Researcher: The target is large ribosomal subunit protein uL10 from a Deltaproteobacteria bacterium, possibly just one domain of it, and the starting design is a 65-residue minibinder.

Target: MMTRKEKMEVIKGLNEKFKKAAGVIVLDFKGIKSQDLIDIRKKFIQSGIEYRVVKNTLAKIALKDTGIARISDLLVNNNGVAISYDDVVSMAKTVIATIKDKDKDKMTLKGGMIAGGDLLDAKGIKMLSELPGKDEMRATLLSLMTQVPRQLLYVMNAAQRDLLNVLNAQKQKMETTN

Starting binder: SEEDERELDSLIIRLLVAIKQFRSYIEEEKENPGDEEIRRLKSEVFRKIIRLTKRIEKLLKKMKN

The two are predicted to dock like this:
Amino acid sequence: MMTRKEKMEVIKGLNEKFKKAAGVIVLDFKGIKSQDLIDIRKKFIQSGIEYRVVKNTLAKIALKDTGIARISDLLVNNNGVAISYDDVVSMAKTVIATIKDKDKDKMTLKGGMIAGGDLLDAKGIKMLSELPGKDEMRATLLSLMTQVPRQLLYVMNAAQRDLLNVLNAQKQKMETTN
Amino acid sequence: SEEDERELDSLIIRLLVAIKQFRSYIEEEKENPGDEEIRRLKSEVFRKIIRLTKRIEKLLKKMKN
Repeated sequence: MMTRKEKMEVIKGLNEKFKKAAGVIVLDFKGIKSQDLIDIRKKFIQSGIEYRVVKNTLAKIALKDTGIARISDLLVNNNGVAISYDDVVSMAKTVIATIKDKDKDKMTLKGGMIAGGDLLDAKGIKMLSELPGKDEMRATLLSLMTQVPRQLLYVMNAAQRDLLNVLNAQKQKMETTN
Repeated sequence: SEEDERELDSLIIRLLVAIKQFRSYIEEEKENPGDEEIRRLKSEVFRKIIRLTKRIEKLLKKMKN
């Protein structure tokens, strides 16, 4: 049984991590064998993903006033939290690949959140995983905007033009610098 | 600034996911005509896209100054 002081130290440590997080993904590991969990954790570490099993009551307190506070809604039963401090797309790709591996029936993706954004369900995390890496992301936006329904384009016109100008300048800079 | 570049990249990622969600809801609406929940979710995501686009525009103007 943790003392009040020990609980506060855990909360403080988690809060610091959650404030720095670029994004998080919540996973349920019910019934996963210890060896498989070790392998999964090793894969996450190799991909630059911090993974923690959290006590829900402490994590919910630590999430307050962070850009990912809404993941409190996902913290039911047993939870592990994958934390990315930089590349959330890479994290999503790793998590999706891991779920497709050996023990996918026992490991479930509950959802996640990009800091400052809205809560994403499992389908949203899959969509996040389908994005290209940082180097190609702005080019991907250009491609997707040609496929955006016309209704959306009418509302987006001024911001779309500014965004396209920035993306085109960035693309041209990449091509000239090798 | 580096903080502005990181914020821009984060906003772009969020916008790209929202656009994918919007397109997915359009397809679901075709397969399930009259589903009020799908229509509600589509409208919610559309509003997010507009907000994210405006935030990106504001940040781009800041970064040019």

What does the site look like?

Modeller: It is mostly helical, with some strand and loop, and mixes hydrophobic side chains with charged ones. The binder meets it with two helices. All the structures and binding outcomes here are computed, and none is measured. Each trial is compared with the incumbent, the best design up to that point.

Researcher: The first trial is K20V, in the binder's first helix. What happens?

Modeller: Predicted binding is far weaker. The binder's Lys20 lies against the target's Met127 and Leu131 and forms a salt bridge with Glu130. With valine, no reliable bound arrangement emerges, so there are no new contacts to describe. A short, uncharged side chain presumably supplies neither the reach nor the charge pairing.

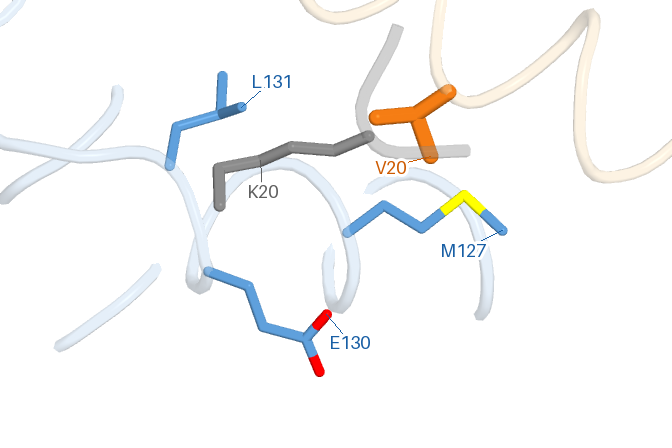
K20V is shown near the target's Met127, Glu130 and Leu131, with the old side chain gray, the new one orange and target residues blue. In every panel, a dashed line is a polar contact in that particular model; the text goes by what most predictions agree on, which may be fewer bonds.

Researcher: What about R14Q/L60A?

Modeller: Predicted affinity is about the same. The binder's Arg14 rests on the target's Ile114, Gly116 and Gly117, hydrogen-bonding to the Gly116 backbone, whereas glutamine keeps just Ile114. In the second helix, Leu60 sits against the target's Leu163 and Val166, while alanine merely grazes Val166 and Gln170. The binder's Phe22 gains contact with the target's Leu152, which may offset these losses.

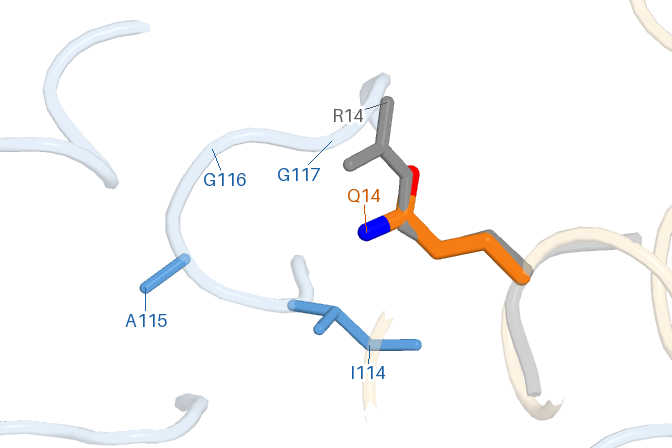
R14Q is shown beside target residues Ile114 to Gly117.

Researcher: And L16Y, in the first helix?

Modeller: It is predicted to be tolerated, without a gain. Leucine touches the target's Leu131 and Leu141; tyrosine keeps Leu131 and trades Leu141 for Met137. The binder shifts, and its Asp9 meets the target's Lys134. There seems to be room for a ring here. The starting design remains the incumbent.

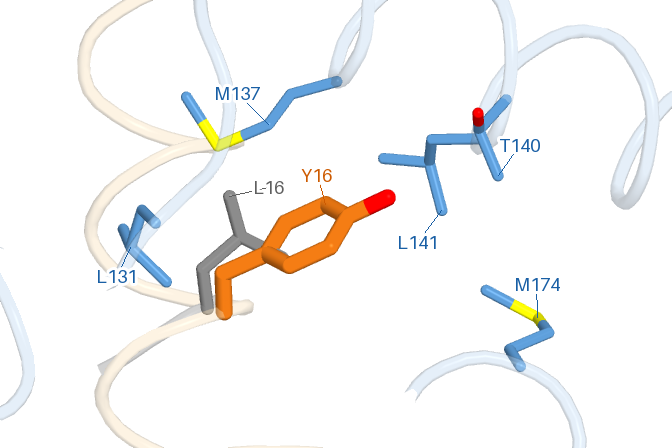
L16Y is shown near the target's Leu131, Met137, Thr140 and Leu141, with the old binder overlaid on the new pose.

Researcher: How does the neighbouring replacement V17T fare?

Modeller: Predicted affinity decreases. The binder's Val17 sits against the target's Leu128, while threonine contacts Leu120 instead. The side chains are similar in size, so the likely cost is putting a hydroxyl among leucines, which offer it no side-chain hydrogen bond.

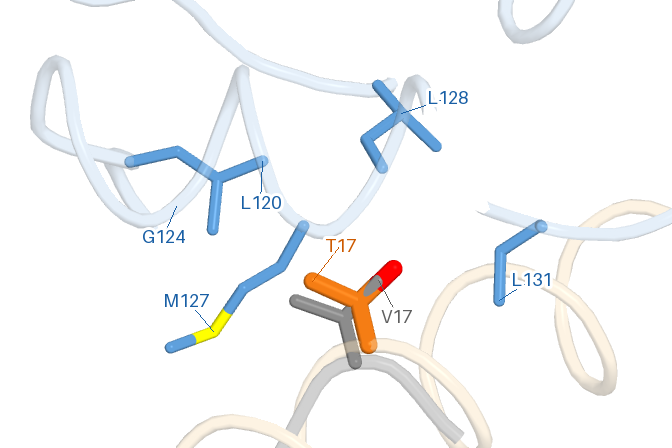
V17T is shown with the target's Leu120, Met127, Leu128 and Leu131.

Researcher: What does K48L do in the second helix?

Modeller: The predicted effect is neutral. The binder's Lys48 lies against the target's Asp118 and forms a salt bridge with it, whereas leucine hardly reaches it. That charge pair apparently adds little, as is common when water can compete for both partners.

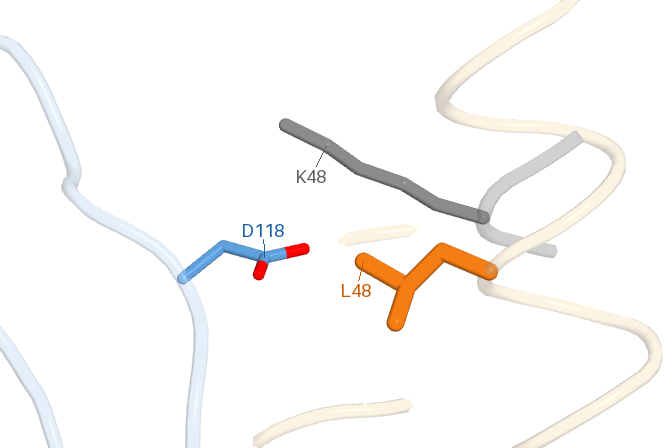
K48L is shown opposite the target's Asp118.

Researcher: Next is E7Q/L16F.

Modeller: This pair is predicted to bind better and becomes the incumbent. Binder position 7 has no consistent target contact with either residue. At position 16, leucine's contacts with the target's Leu131 and Leu141 give way to phenylalanine's with Leu131, Met137 and Thr140.

The binder also shifts. Its Glu5 gains a backbone hydrogen bond to the target's Arg138, its Lys20 settles against Glu130, and its Ile56 reaches Leu141. Its Glu57 is no longer near the target's like-charged Asp162. A ring without tyrosine's hydroxyl may suit this largely hydrophobic patch, but neither replacement is tested alone, so the credit belongs to the pair.

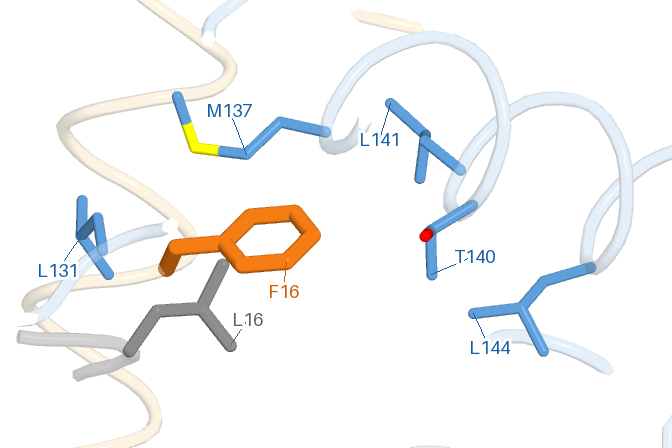
L16F is shown among the target's Leu131, Met137, Thr140, Leu141 and Leu144.

Researcher: With those carried forward, what about L15Y?

Modeller: Predicted affinity increases, and Tyr15 joins the incumbent. Both leucine and tyrosine at this first-helix position only brush the target's Leu141, so the contacts do not explain the gain.

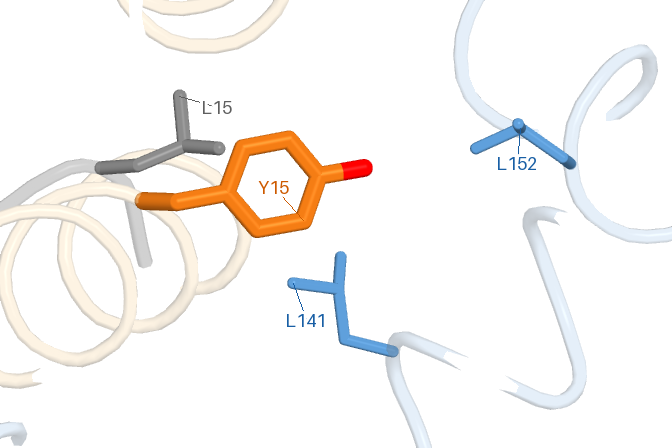
L15Y is shown near the target's Leu141 and Leu152.

Researcher: What is the outcome of S24D, further along that helix?

Modeller: It is predicted to be damaging. The binder's Ser24 hydrogen-bonds to the target's Lys123. Aspartate forms a salt bridge with that lysine and presses against Met127, and the pose changes. A new salt bridge looks attractive, but stripping water from a carboxylate beside methionine may cost more than it returns.

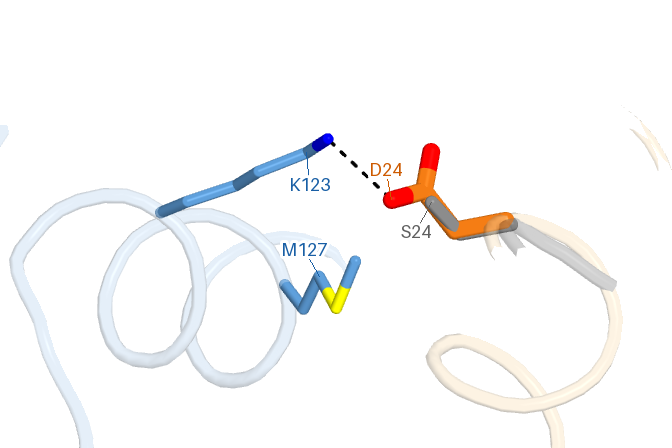
S24D is shown with the target's Lys123 and Met127, the old binder superimposed on the new pose.

Researcher: And F22Y?

Modeller: Predicted binding is essentially unchanged. In the incumbent, the binder's Phe22 just skims the target's Ala159. The binder moves, and tyrosine makes no lasting contact, so the added hydroxyl seems to have little to gain or disturb.

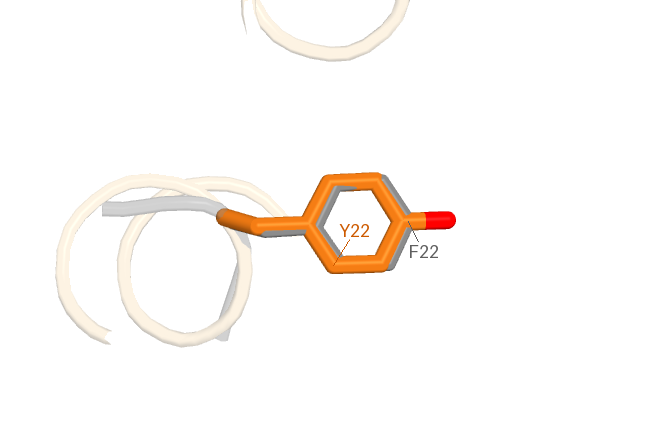
F22Y is shown with the old binder overlaid on the new pose and no target residue near enough to draw.

Researcher: How about S10L, earlier in the first helix?

Modeller: The predicted effect is positive, so Leu10 enters the incumbent alongside Gln7, Tyr15 and Phe16. Serine scarcely touches the target's Ile114 and Ala115, whereas leucine packs against Ala22 in a target strand. The pose shifts, and the binder's Arg6 gains a hydrogen bond to the backbone of the target's Lys20. The larger nonpolar side chain probably fills space that serine leaves open.

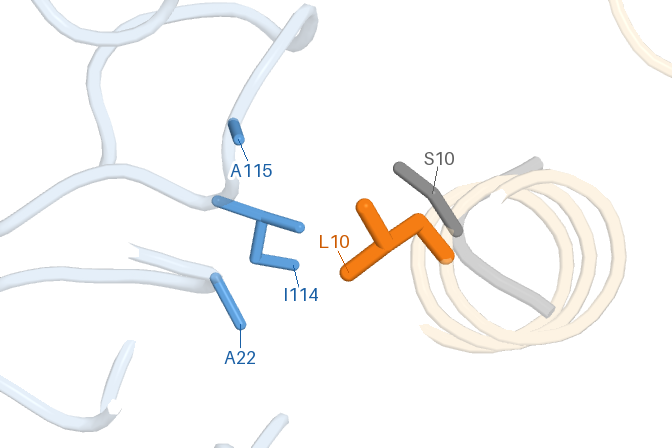
S10L is shown beside the target's Ala22, Ile114 and Ala115.

Researcher: What happens with R14Q/E57I?

Modeller: The design is predicted to bind worse. Gln14 again keeps the target's Ile114 but gives up the glycine contacts and the backbone hydrogen bond. In the second helix, Glu57 lies against the target's Met145, while isoleucine meets Leu163. The binder moves, and its Phe16 loses the contact with the target's Leu141 that it has in this incumbent. R14Q appeared earlier in a neutral pair, which casts suspicion on E57I, but this trial cannot separate them.

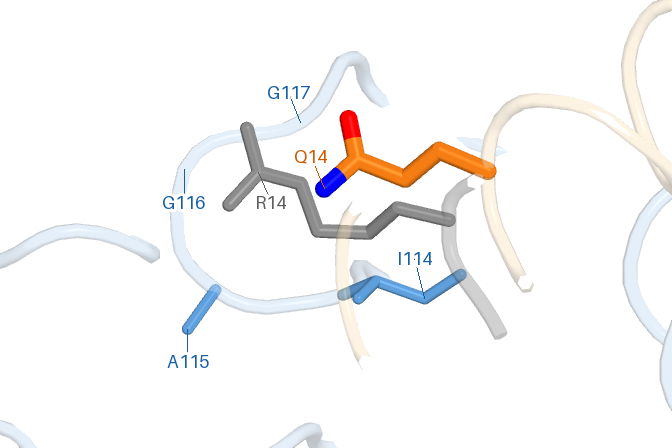
R14Q is shown next to the target's Ile114, Ala115, Gly116 and Gly117.

Researcher: And I13A/K42R?

Modeller: Predicted affinity holds roughly level. The binder's Ile13 nestles against the target's Val88, Val89 and Met137, while alanine only grazes that area. In the second helix, Lys42 is near the target's like-charged Arg161, whereas arginine rests on Leu163. The pose shifts, and the binder's Arg6 hydrogen-bonds to the target's Ala21 backbone. Gains may balance the lost packing, so this does not establish that Ile13 is dispensable.

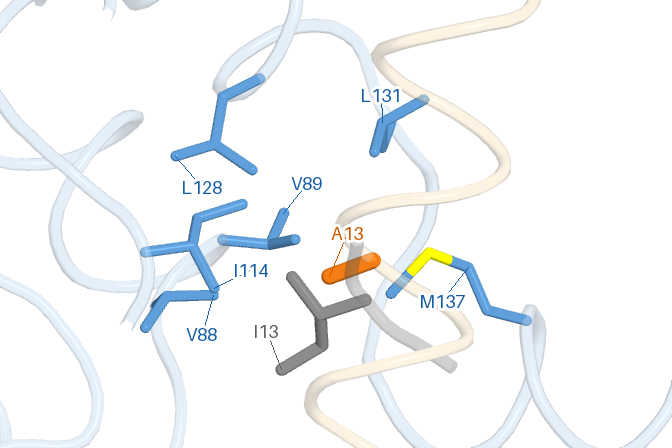
I13A is shown among the target's Val88, Val89, Ile114, Leu131 and Met137.

Researcher: What does I12L do?

Modeller: Predicted binding is weaker. The binder's Ile12 fits against the target's Met137, Arg138 and Leu141, and leucine retains just Leu141. As the binder shifts, its Ile13 gains the target's Ile114, but its Tyr15 and Ile56 lose Leu141 and its Glu57 loses Met145. The two side chains are isomers, so the position of the branch appears to matter for seating both helices.

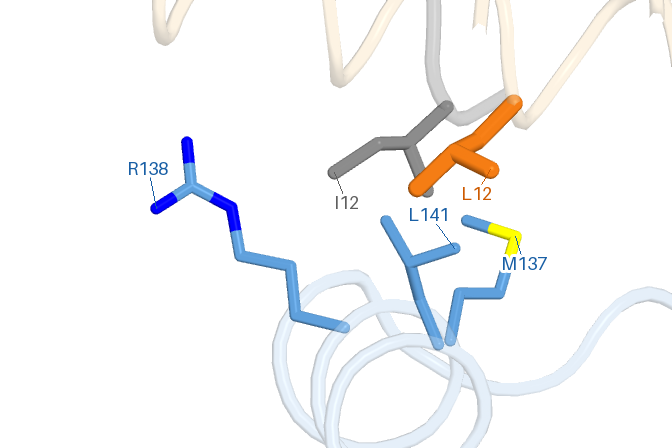
I12L is shown against the target's Met137, Arg138 and Leu141.

Researcher: What about E5D, near the start of the binder?

Modeller: It is predicted to be tolerated, with no advantage, so the incumbent stays. Aspartate preserves glutamate's salt bridge to the target's Arg138 and adds a backbone hydrogen bond with it. Either acid seems long enough to reach.

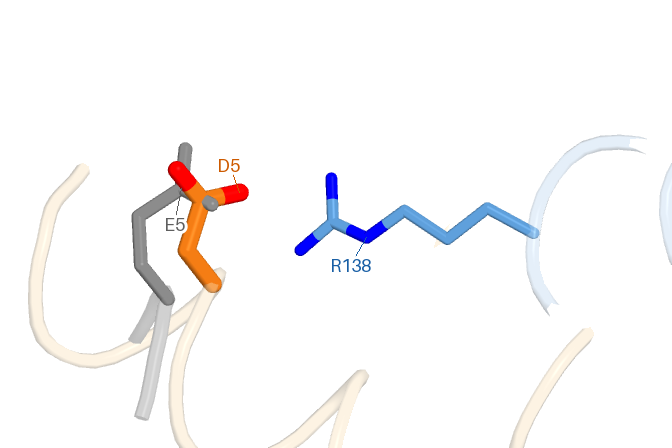
E5D is shown facing the target's Arg138.

Researcher: How does K20L fare?

Modeller: The predicted effect is negative. The binder's Lys20 lies along the target's Met127, Glu130 and Leu131 and pairs its charge with Glu130. Leucine keeps just Met127. Taken with the valine result, this suggests that hydrophobic bulk cannot stand in for a long chain with a positive tip.

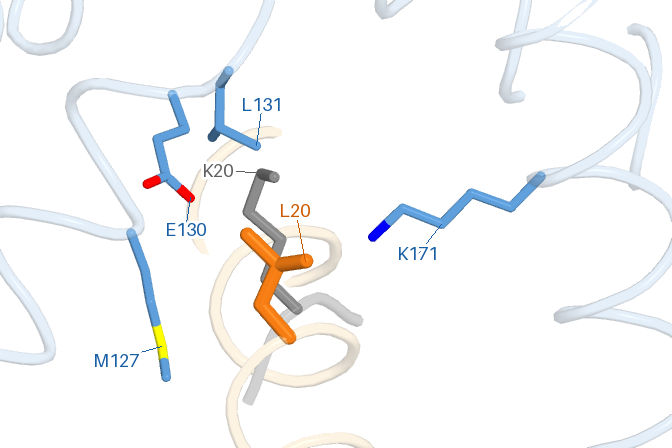
K20L is shown near the target's Met127, Glu130 and Leu131.

Researcher: And the combination E5D/S24D?

Modeller: Predicted affinity decreases. Asp5 again keeps the salt bridge to the target's Arg138 and adds the backbone hydrogen bond. Asp24 swaps serine's hydrogen bond to the target's Lys123 for a salt bridge and contacts Met127. The binder's Arg6 also bonds to the target's Ala21 backbone. Since E5D alone is neutral and S24D alone is unfavorable on an earlier incumbent, Asp24 is the likely cause.

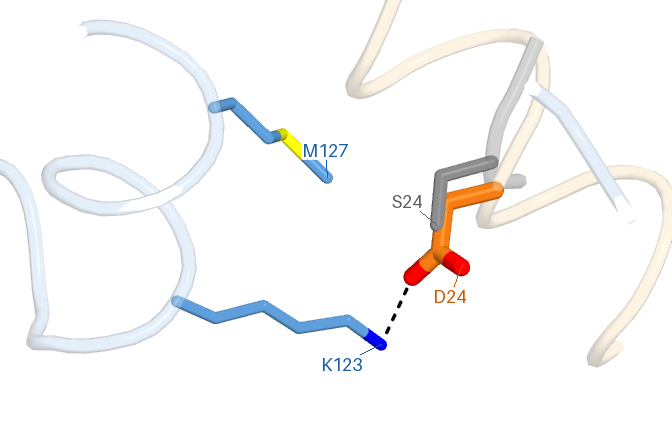
S24D is shown beside the target's Lys123 and Met127.

Researcher: What about R14Q/T53R?

Modeller: The design is predicted to bind about as well as the incumbent. Gln14 touches the target's Ile114 and Gly117 but loses the hydrogen bond to Gly116. In the second helix, Thr53 has no consistent contact, and arginine only brushes the target's Met145, Leu152 and Met156. The pose shifts, bringing the binder's Leu10 and Ile13 onto the target's Ile114, while its Arg6 bonds to the Ala21 backbone. These gains may compensate for the loss at position 14.

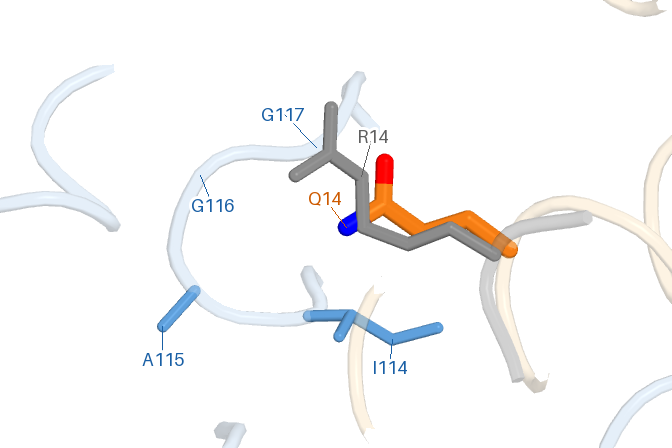
R14Q is shown alongside the target segment from Ile114 to Gly117.

Researcher: Which design is best overall?

Modeller: The one carrying E7Q/S10L/L15Y/L16F. It is predicted to bind far better than the starting design, and its interface is modelled with confidence.

Final binder: SEEDERQLDLLIIRYFVAIKQFRSYIEEEKENPGDEEIRRLKSEVFRKIIRLTKRIEKLLKKMKN

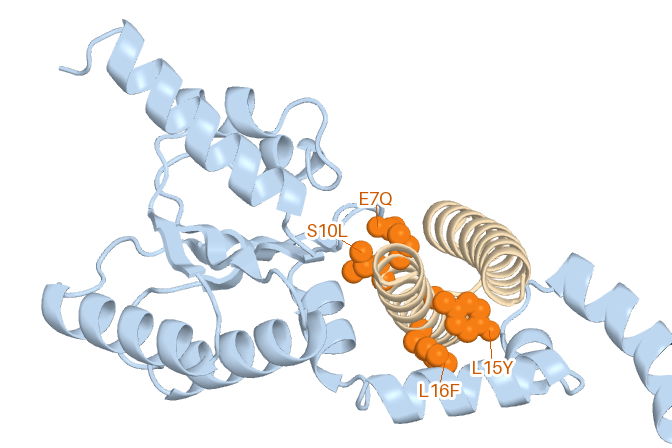
The final complex is shown with the target pale blue, the binder pale orange and the side chains that differ from the start as orange spheres.

Researcher: So what does this target want from a binder?

Modeller: The predictions favor a first helix with a closely fitted hydrophobic face. That means Leu10 against the target's Ala22, Ile12 against Met137 and Leu141, and Val17 against Leu128. They also favor Tyr15, which rests on Leu141 in the final model, and Phe16 among Leu131, Met137, Thr140 and Leu141, although its benefit is seen only together with Gln7.

Among polar positions, they favor the binder's long, positive Lys20 opposite the target's Glu130, and small, neutral Ser24 opposite Lys123. Either acid serves at position 5, facing Arg138. The second helix adds packing on the target's Leu141, Met145, Leu152 and Met156, while its salt bridge to Asp118 appears optional.

The replacements to avoid, on these predictions, are valine or leucine at binder position 20, threonine at 17, aspartate at 24, leucine at 12 and the pair R14Q/E57I. Here a new salt bridge or a similar-sized side chain is no assurance of stronger predicted binding.